# Editing a minibinder against methylmalonyl-CoA epimerase

Target, a bacterial methylmalonyl-CoA epimerase: MIKKINHVGIVVKNIEEALGLYVDILGFKQTEILTSKEDGIKTVMVSLNDVTLELMEPIDPQGGIQKFLESRGEGIHHISLEVDDINQERDSMTSKGIRLIEKKPRYFEGAWVSFVHPNSTRGVLMELIQWA

Starting binder, 91 residues: QLSPALLSFIRALRAAFRRGGSARSFYYLLLFFLWEHDDDGEEDAVIEALERIEEEAEEEGNEENAATARSLYEYLKQLKEENKSEEEEEE

Predicted starting complex, target first:
Amino acid sequence: MIKKINHVGIVVKNIEEALGLYVDILGFKQTEILTSKEDGIKTVMVSLNDVTLELMEPIDPQGGIQKFLESRGEGIHHISLEVDDINQERDSMTSKGIRLIEKKPRYFEGAWVSFVHPNSTRGVLMELIQWA
Amino acid sequence: QLSPALLSFIRALRAAFRRGGSARSFYYLLLFFLWEHDDDGEEDAVIEALERIEEEAEEEGNEENAATARSLYEYLKQLKEENKSEEEEEE
């Protein structure tokens, strides 16, 4: 069962400038800024009440987030949906004709993750996340 | 024949395998490709590039790169087959 929106991923050109908007103007609370050369991104979570946004700045000029920025500019990249049983949700979605990108969930930093193919969701990149 | 954008993507894909990225970094490249490139010809070109990357990795004894490349092109082949069936139903 889909429980809630876990977060919304947003691509930005520069995190520090984006924090001026989200934190200083809009009043979001920020976490620590993290840099991952392996992932090719610099990230920060900003939250307001129970809403969390993941701001992503590309730092790898050949990475997928950089390609997104070059093609689409700054903006919403994905919506992450928290689920209680990722395999059950994947099976339920597949039985209803929804296409998933992966054959099985992938494990990333304490969670199981799958992406729903954007052709099935009117162009919205949706992530399913189950906390371990 | 291949667009400059597709050639640039394939070059980025090869570079990612050479430098050894994280699973998440390959994931972001795949997501970008799927979001921007839904033409059957473009999928074929990326599949072929990944197949050659797997072959090169096997020749070098790089089992991790070979398995990663295989996993990626197997997903693209499956998605291509699903899209082909959907197009036939719409006509």

The binder lays helix 2 across target strands bearing I41, H77, F108 and F115, beside a target helix running from G64 to R72. Target loops supply a charged rim, with E38, D39 and D60 near the binder's helix 1 and following loop, and R99 and E102 near its helix 4.

All structures and outcomes here are computed, and none comes from an assay. Each candidate is made from and compared with the parent, the best design so far. Edited residues are always the binder's, and the residues they touch are the target's.

## Candidate 1: F32I, E82Y

F32, in helix 2, packs against K67, F68 and S71, while E82, in helix 4, only grazes R99. The edits leave a weaker predicted binder, with no reliable pose. Losing the flat ring at 32 could be responsible, but the two effects cannot be separated here.

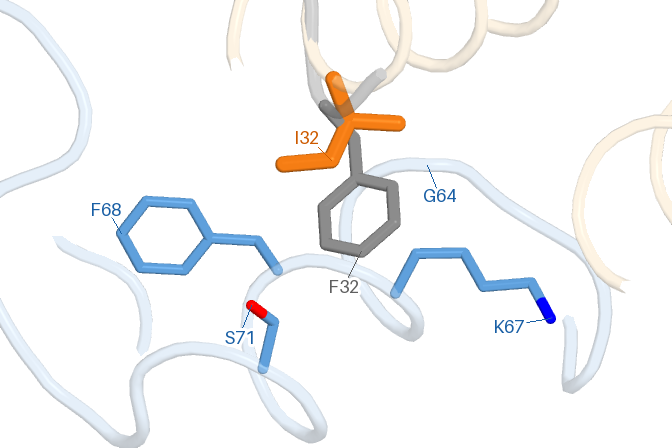
F32I beside target K67, F68 and S71, with the old side chain gray, the new one orange and target residues blue. Throughout, dashed lines are the polar contacts of just the one model drawn; only those that persist from model to model count as bonds in the text.

## Candidate 2: E36V

E36, in helix 2, hydrogen-bonds to target S71 and forms a salt bridge with R72. Predicted binding deteriorates after the edit, and the model cannot place the binder confidently. Valine can make neither interaction, which probably explains the loss.

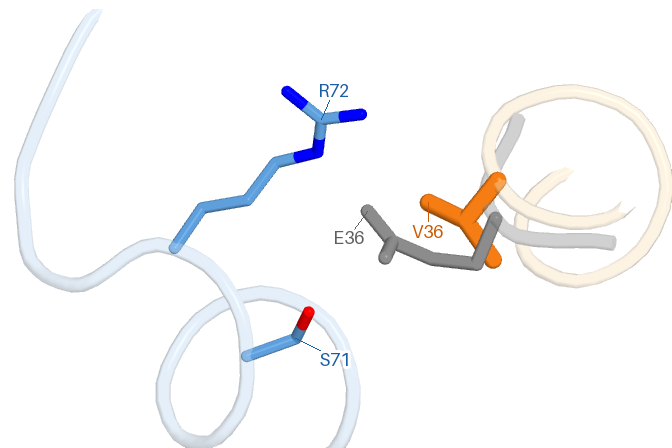
E36V, overlaid on the parent's pose, with target S71 and R72.

## Candidate 3: A12M, A23V, S25N

A12, in helix 1, rests against Q62. In helix 2, A23 brushes F108 and S25 sits against D39. Modelled binding is worse than the parent's, and the pose is uncertain. Each edit enlarges a small side chain, so crowding is plausible at any of them.

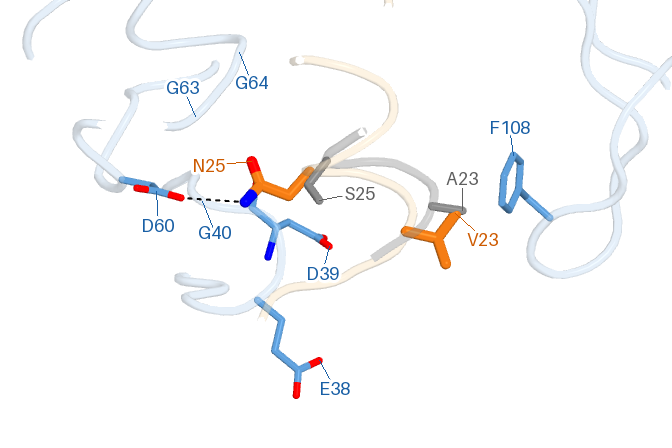
S25N and A23V near target E38, D39 and F108.

## Candidate 4: E42D, Y75T, L79Q

E42, in helix 3, has no lasting target contact. In helix 4, Y75 packs against I101 and E102, and L79 skims L100 and H117. This variant is predicted to outperform the parent, and all three edits carry forward.

D42 still has no steady partner. T75 keeps I101 and hydrogen-bonds to R106, while Q79 hydrogen-bonds to R99 and the backbone of L100 and I101. An amide suits exposed backbone, which leucine's side chain cannot bond to, though no edit is tested alone.

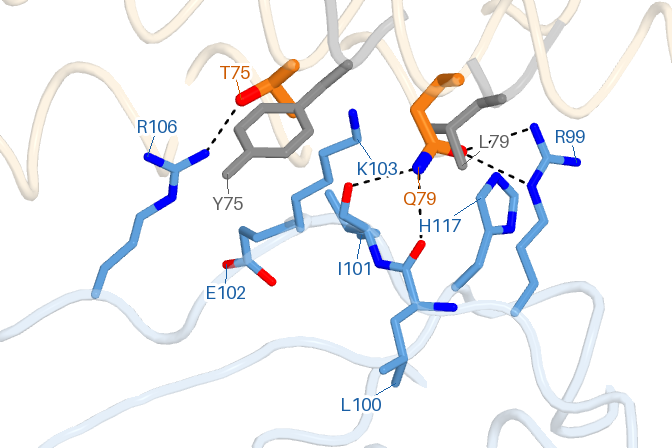
Y75T and L79Q with target R99, L100, I101 and R106.

## Candidate 5: F32D, E82I

F32 lies against K67, F68 and target S71, and E82 now forms a salt bridge with R99. Affinity is estimated to be far lower than the parent's, with no trustworthy pose. A carboxylate beside F68 is likely costly, and isoleucine also forfeits the charge pairing at 82.

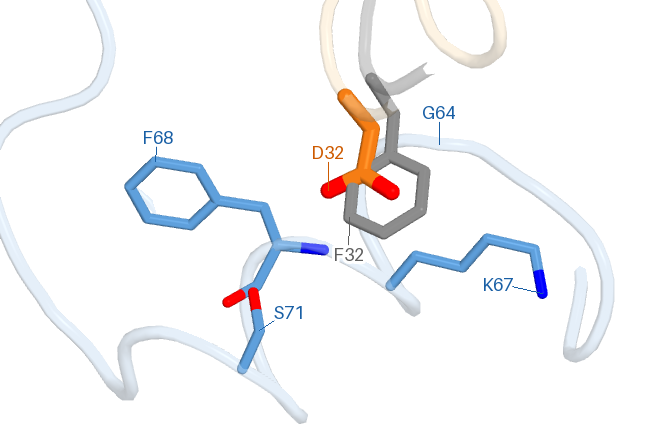
F32D beside target K67, F68 and S71.

## Candidate 6: S22T, T75V

S22, in the loop before helix 2, hydrogen-bonds to D39 and the backbone of E38. T75 touches I101 and bonds to R106. With these edits, the binder is expected to bind less avidly.

T22 retains one hydrogen bond to the E38 backbone but loses the backbone-to-backbone bond and the link to D39. V75 keeps I101 but has no hydroxyl for R106. Either polar loss could matter.

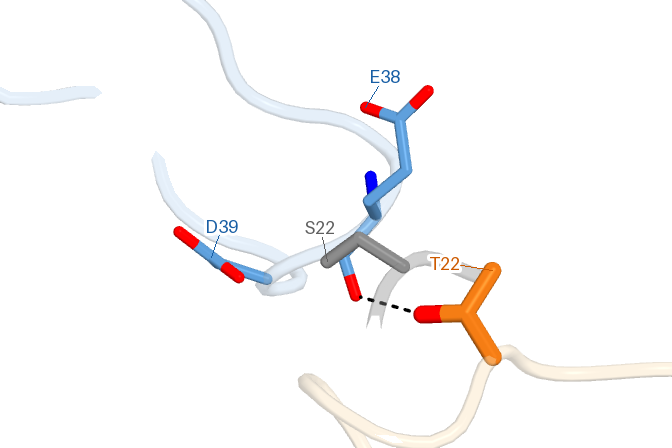
S22T with target E38 and D39.

## Candidate 7: R24K, E82Y

R24, in helix 2, packs against D39 and F108 and pairs with E109, while E82 pairs with R99. The edits give a stronger predicted binder, and both are kept.

K24 preserves arginine's contacts. Y82 packs against R99, which now forms a salt bridge with binder D38, and D38 also hydrogen-bonds to target H117. This rearrangement may supply the gain. It also makes F32I the likelier culprit in candidate 1.

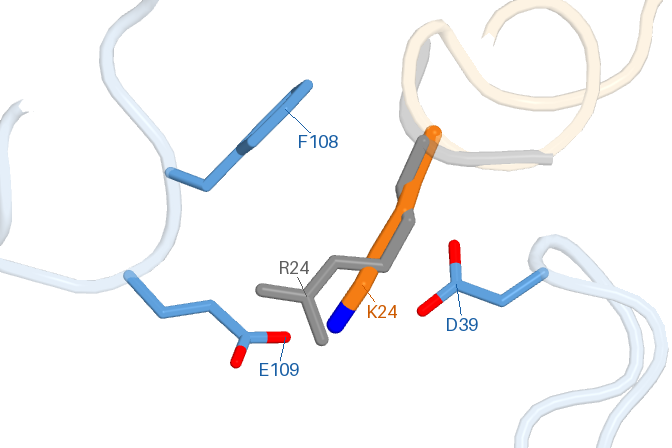
R24K with target D39, F108 and E109.

## Candidate 8: K24R, S71D

K24 touches D39 and F108 and pairs with E109. The binder's own S71, in helix 4, hydrogen-bonds to R106. Computed binding remains comparable, so the parent stays.

R24 switches its salt bridge to D39, and D71 forms one with R106. Either positive residue seems to suit the acidic patch at 24, unless the two edits offset each other.

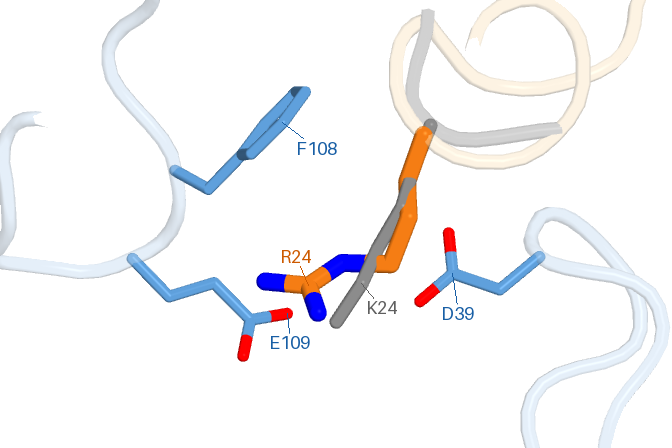
K24R with target D39, F108 and E109.

## Candidate 9: R19S, L29I

R19, in helix 1, forms a salt bridge with D60. L29, in helix 2, lies over G63 and G64. Predicted binding is worse than the parent's.

S19 has no steady contact, I29 reaches only G63, and binder D38 loses R99 and H117. The missing charge pairs may be to blame, or isoleucine's early branch may fit the glycine surface poorly.

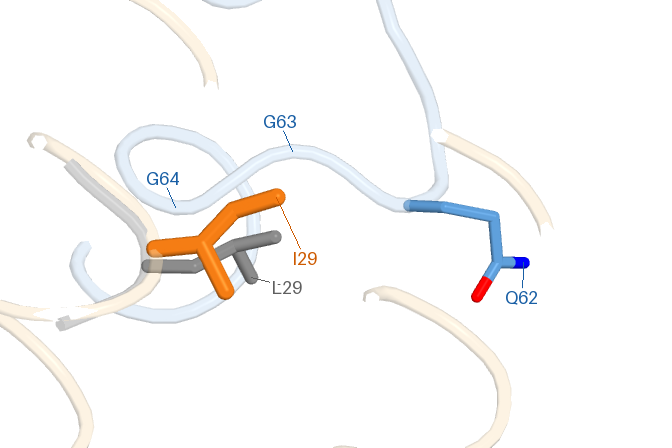
L29I with target Q62, G63 and G64.

## Candidate 10: F9K, L31T

F9, in helix 1, just reaches K67, and L31, in helix 2, packs against F115 and L125. The variant is predicted to underperform the parent by a wide margin, and no dependable pose emerges. Lysine brings like charge near K67, while threonine is short and polar for a greasy patch, so both are suspect.

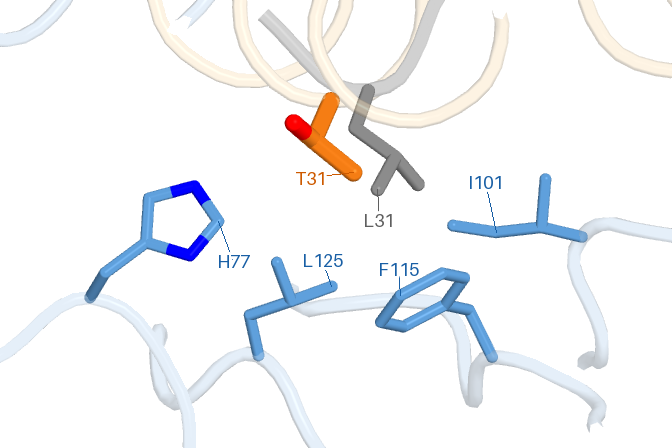
L31T with target I101, F115 and L125.

## Candidate 11: F32Y, S71A

F32 contacts K67, F68 and target S71, while binder S71 bonds to R106. Estimated affinity is close to the parent's, and neither edit is kept.

Y32 packs only against K67, and A71 hardly touches R106. The thinner contacts do not explain the tie, but it suggests that another aromatic ring works at 32 and that the serine's bond is dispensable.

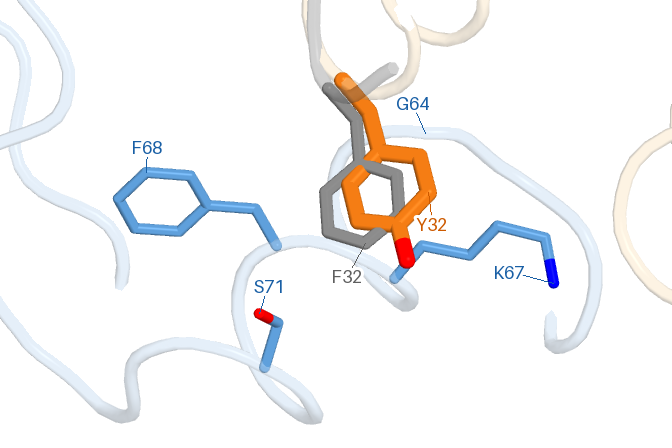
F32Y beside target K67, F68 and S71.

## Candidate 12: S8L, Y27H

S8, in helix 1, hydrogen-bonds to K67. Y27, in helix 2, bonds to E102 and packs against it, R106, F108 and F115. In the model, the binder may well bind just as before, so the parent stands.

H27 keeps all of tyrosine's partners, while L8 only grazes K67. The edits could both be neutral, or they could cancel.

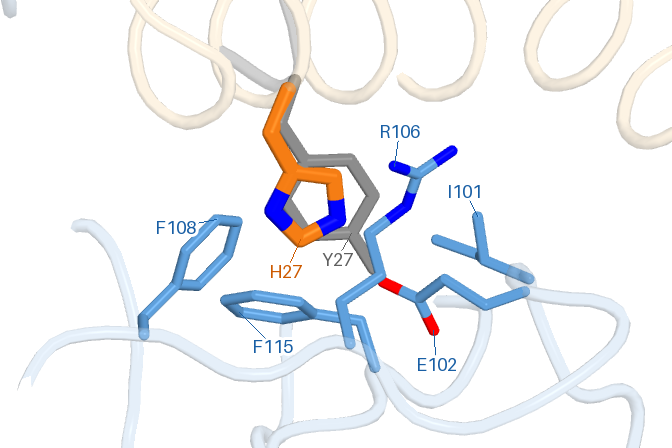
Y27H with target E102, R106, F108 and F115.

## Candidate 13: F32L

This time F32, against K67, F68 and target S71, changes alone. The edit leaves a far weaker predicted binder.

L32 keeps K67 and F68 but loses S71, and binder S8, A12 and Y28 lose K67, Q62 and I41 respectively. Since tyrosine was tolerated with even less direct contact, the ring's shape probably matters more than hydrophobicity alone, perhaps by seating the binder.

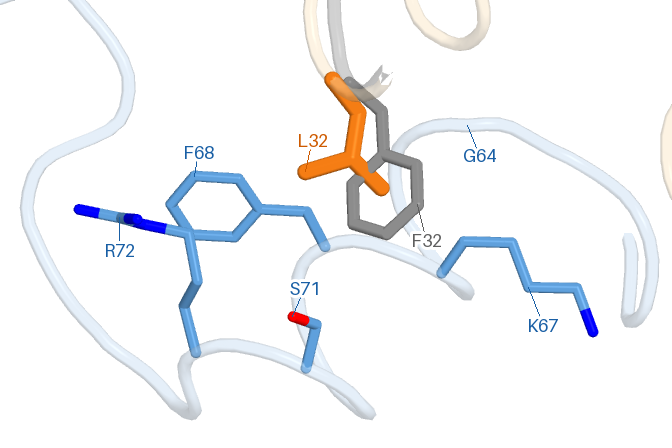
F32L beside target K67, F68, S71 and R72.

## Candidate 14: Y27E, W35K, D38N

Y27 sits among E102, R106, F108 and F115. W35, in helix 2, covers F68, R72, H77, P118 and L125, and loop residue D38 engages R99 and H117. Predicted binding deteriorates sharply, without a credible pose.

Two rings give way to charges that may repel E102 and R72, and the D38 salt bridge becomes impossible. Any of these could account for the drop.

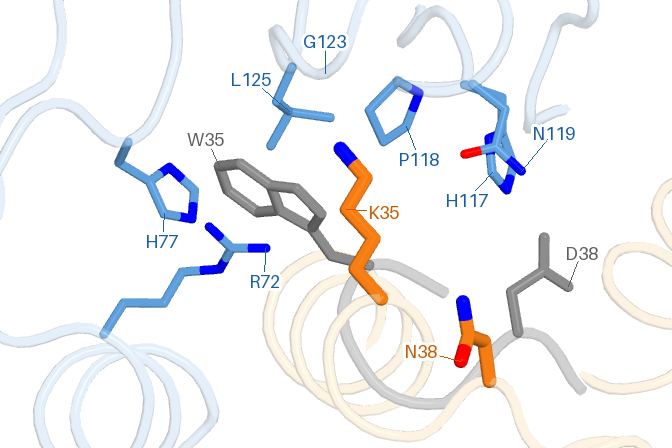
W35K and D38N, overlaid on the parent's pose, with target R72, H77, H117, P118 and L125.

## Candidate 15: G21R, L34V

G21, in the loop before helix 2, barely reaches E38, and L34, in helix 2, packs against I101. Modelled binding is better than the parent's, and both edits carry forward.

R21 forms a salt bridge with D60 and hydrogen-bonds to the K37 backbone, while V34 retains I101. The bonds from binder S8 to K67 and binder D38 to H117 disappear. Arginine on an acidic rim is an appealing explanation, but valine may contribute.

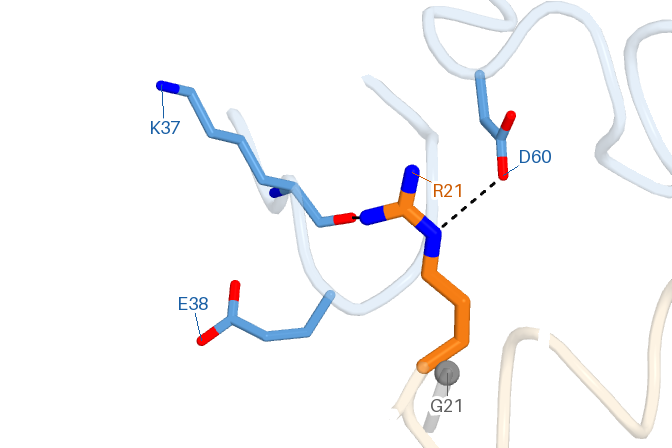
G21R with target K37, E38 and D60.

## Candidate 16: S8D, Y28R

S8 now only brushes K67, and Y28, in helix 2, packs against I41, G64 and I65. The variant is predicted to underperform the parent.

D8 gains a salt bridge with K67, while R28 keeps both isoleucines but loses G64. Placing a charge in this nonpolar spot may cost more than the new pair returns.

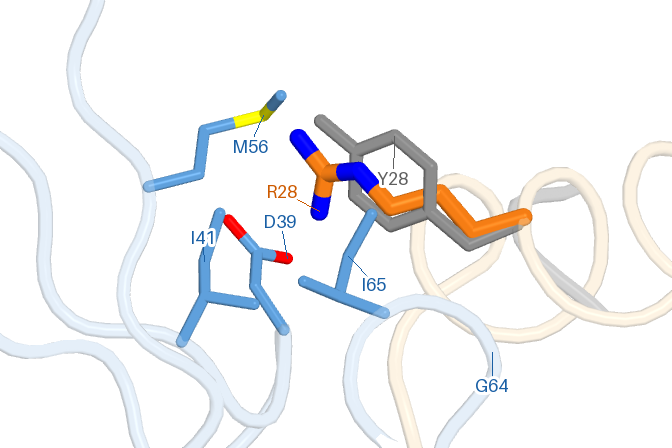
Y28R with target I41, G64 and I65.

## Candidate 17: Y27H

Y27, bonded to E102 and packed against it, R106, F108 and F115, now changes alone. Affinity is estimated to be higher than the parent's, and H27 is kept.

Histidine retains the E102 hydrogen bond and both phenylalanines. Binder S8 regains K67, and V34 reaches H117. The smaller ring may let the binder settle better. The tie in candidate 12 could reflect S8L or the different parent.

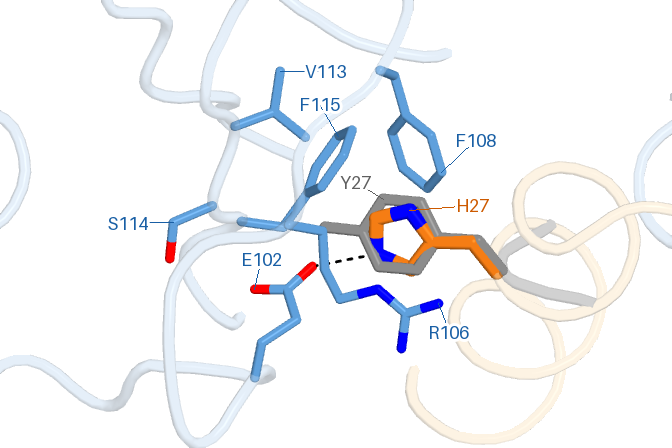
Y27H with target E102, R106, F108 and F115.

## Candidate 18: F9M, K24R, F32I

F9 now packs against K67, K24 meets D39, F108 and E109, and F32 contacts K67, F68 and target S71. With these edits, the binder is expected to bind far less avidly, and its placement is unreliable. F32I is the leading suspect, given how other nonaromatic residues fare there, but it is not isolated.

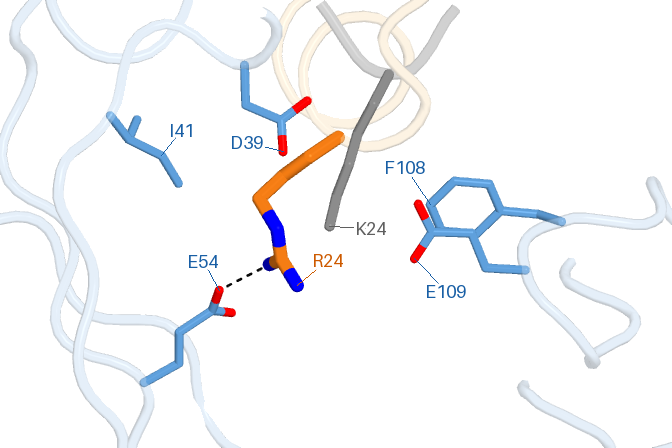
K24R with target D39, E54, F108 and E109.

## Candidate 19: F9M

F9, resting against K67, changes alone. The edit leaves a weaker predicted binder, though the drop is smaller than in candidate 18.

M9 still touches K67 and binder S71 gains a bond to R106, but V34 loses H117. A rigid ring may support lysine's long side chain better than flexible methionine does.

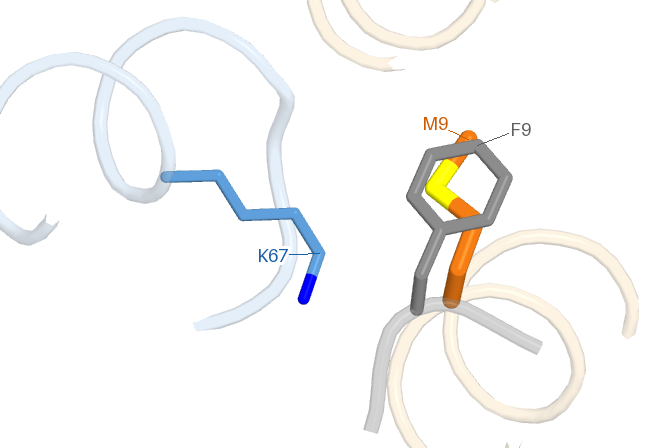
F9M with target K67.

## What this target wants from a binder

The best design is candidate 17: QLSPALLSFIRALRAAFRRGRSAKSFHYLLLFFVWEHDDDGDEDAVIEALERIEEEAEEEGNEENAATARSLYETLKQQKEYNKSEEEEEE

It carries G21R, R24K, Y27H, L34V, E42D, Y75T, L79Q and E82Y. It is predicted to bind far better than the start, with a confidently modelled interface.

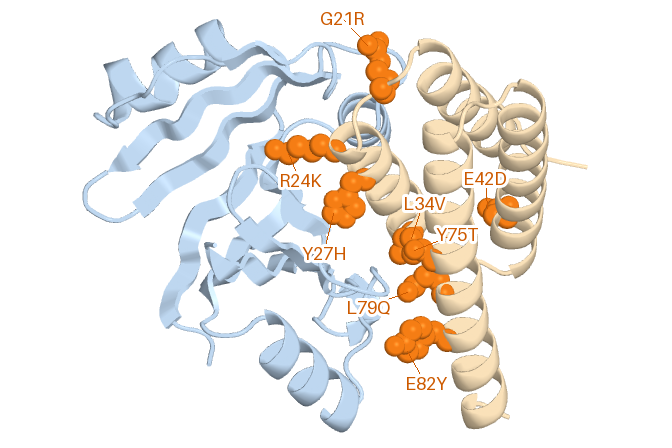
The final complex, with the target pale blue, the binder pale orange and side chains that differ from the start as orange spheres.

The predictions favor a ring-rich binder helix 2. Position 32 wants phenylalanine or possibly tyrosine against the target helix, and 27 prefers histidine between target E102, F108 and F115. Helix 1 does better with F9 than methionine against target K67. Binder Y28, L31 and W35 cover nonpolar surface and look worth keeping, though each was changed only alongside other edits.

Around that core, the predictions favor matched polar groups. Binder R21 and K24 face the acidic rim, S22 bonds to the target's E38–D39 loop, and E36 meets target S71 and R72. Binder D38, Q79, Y82, N83 and E86 gather around target R99, with Q79 also bonding to the neighboring backbone.

The changes to avoid, on these predictions, are nonaromatic residues at 32, valine in place of E36, and probably charged or short polar side chains on the nonpolar patches.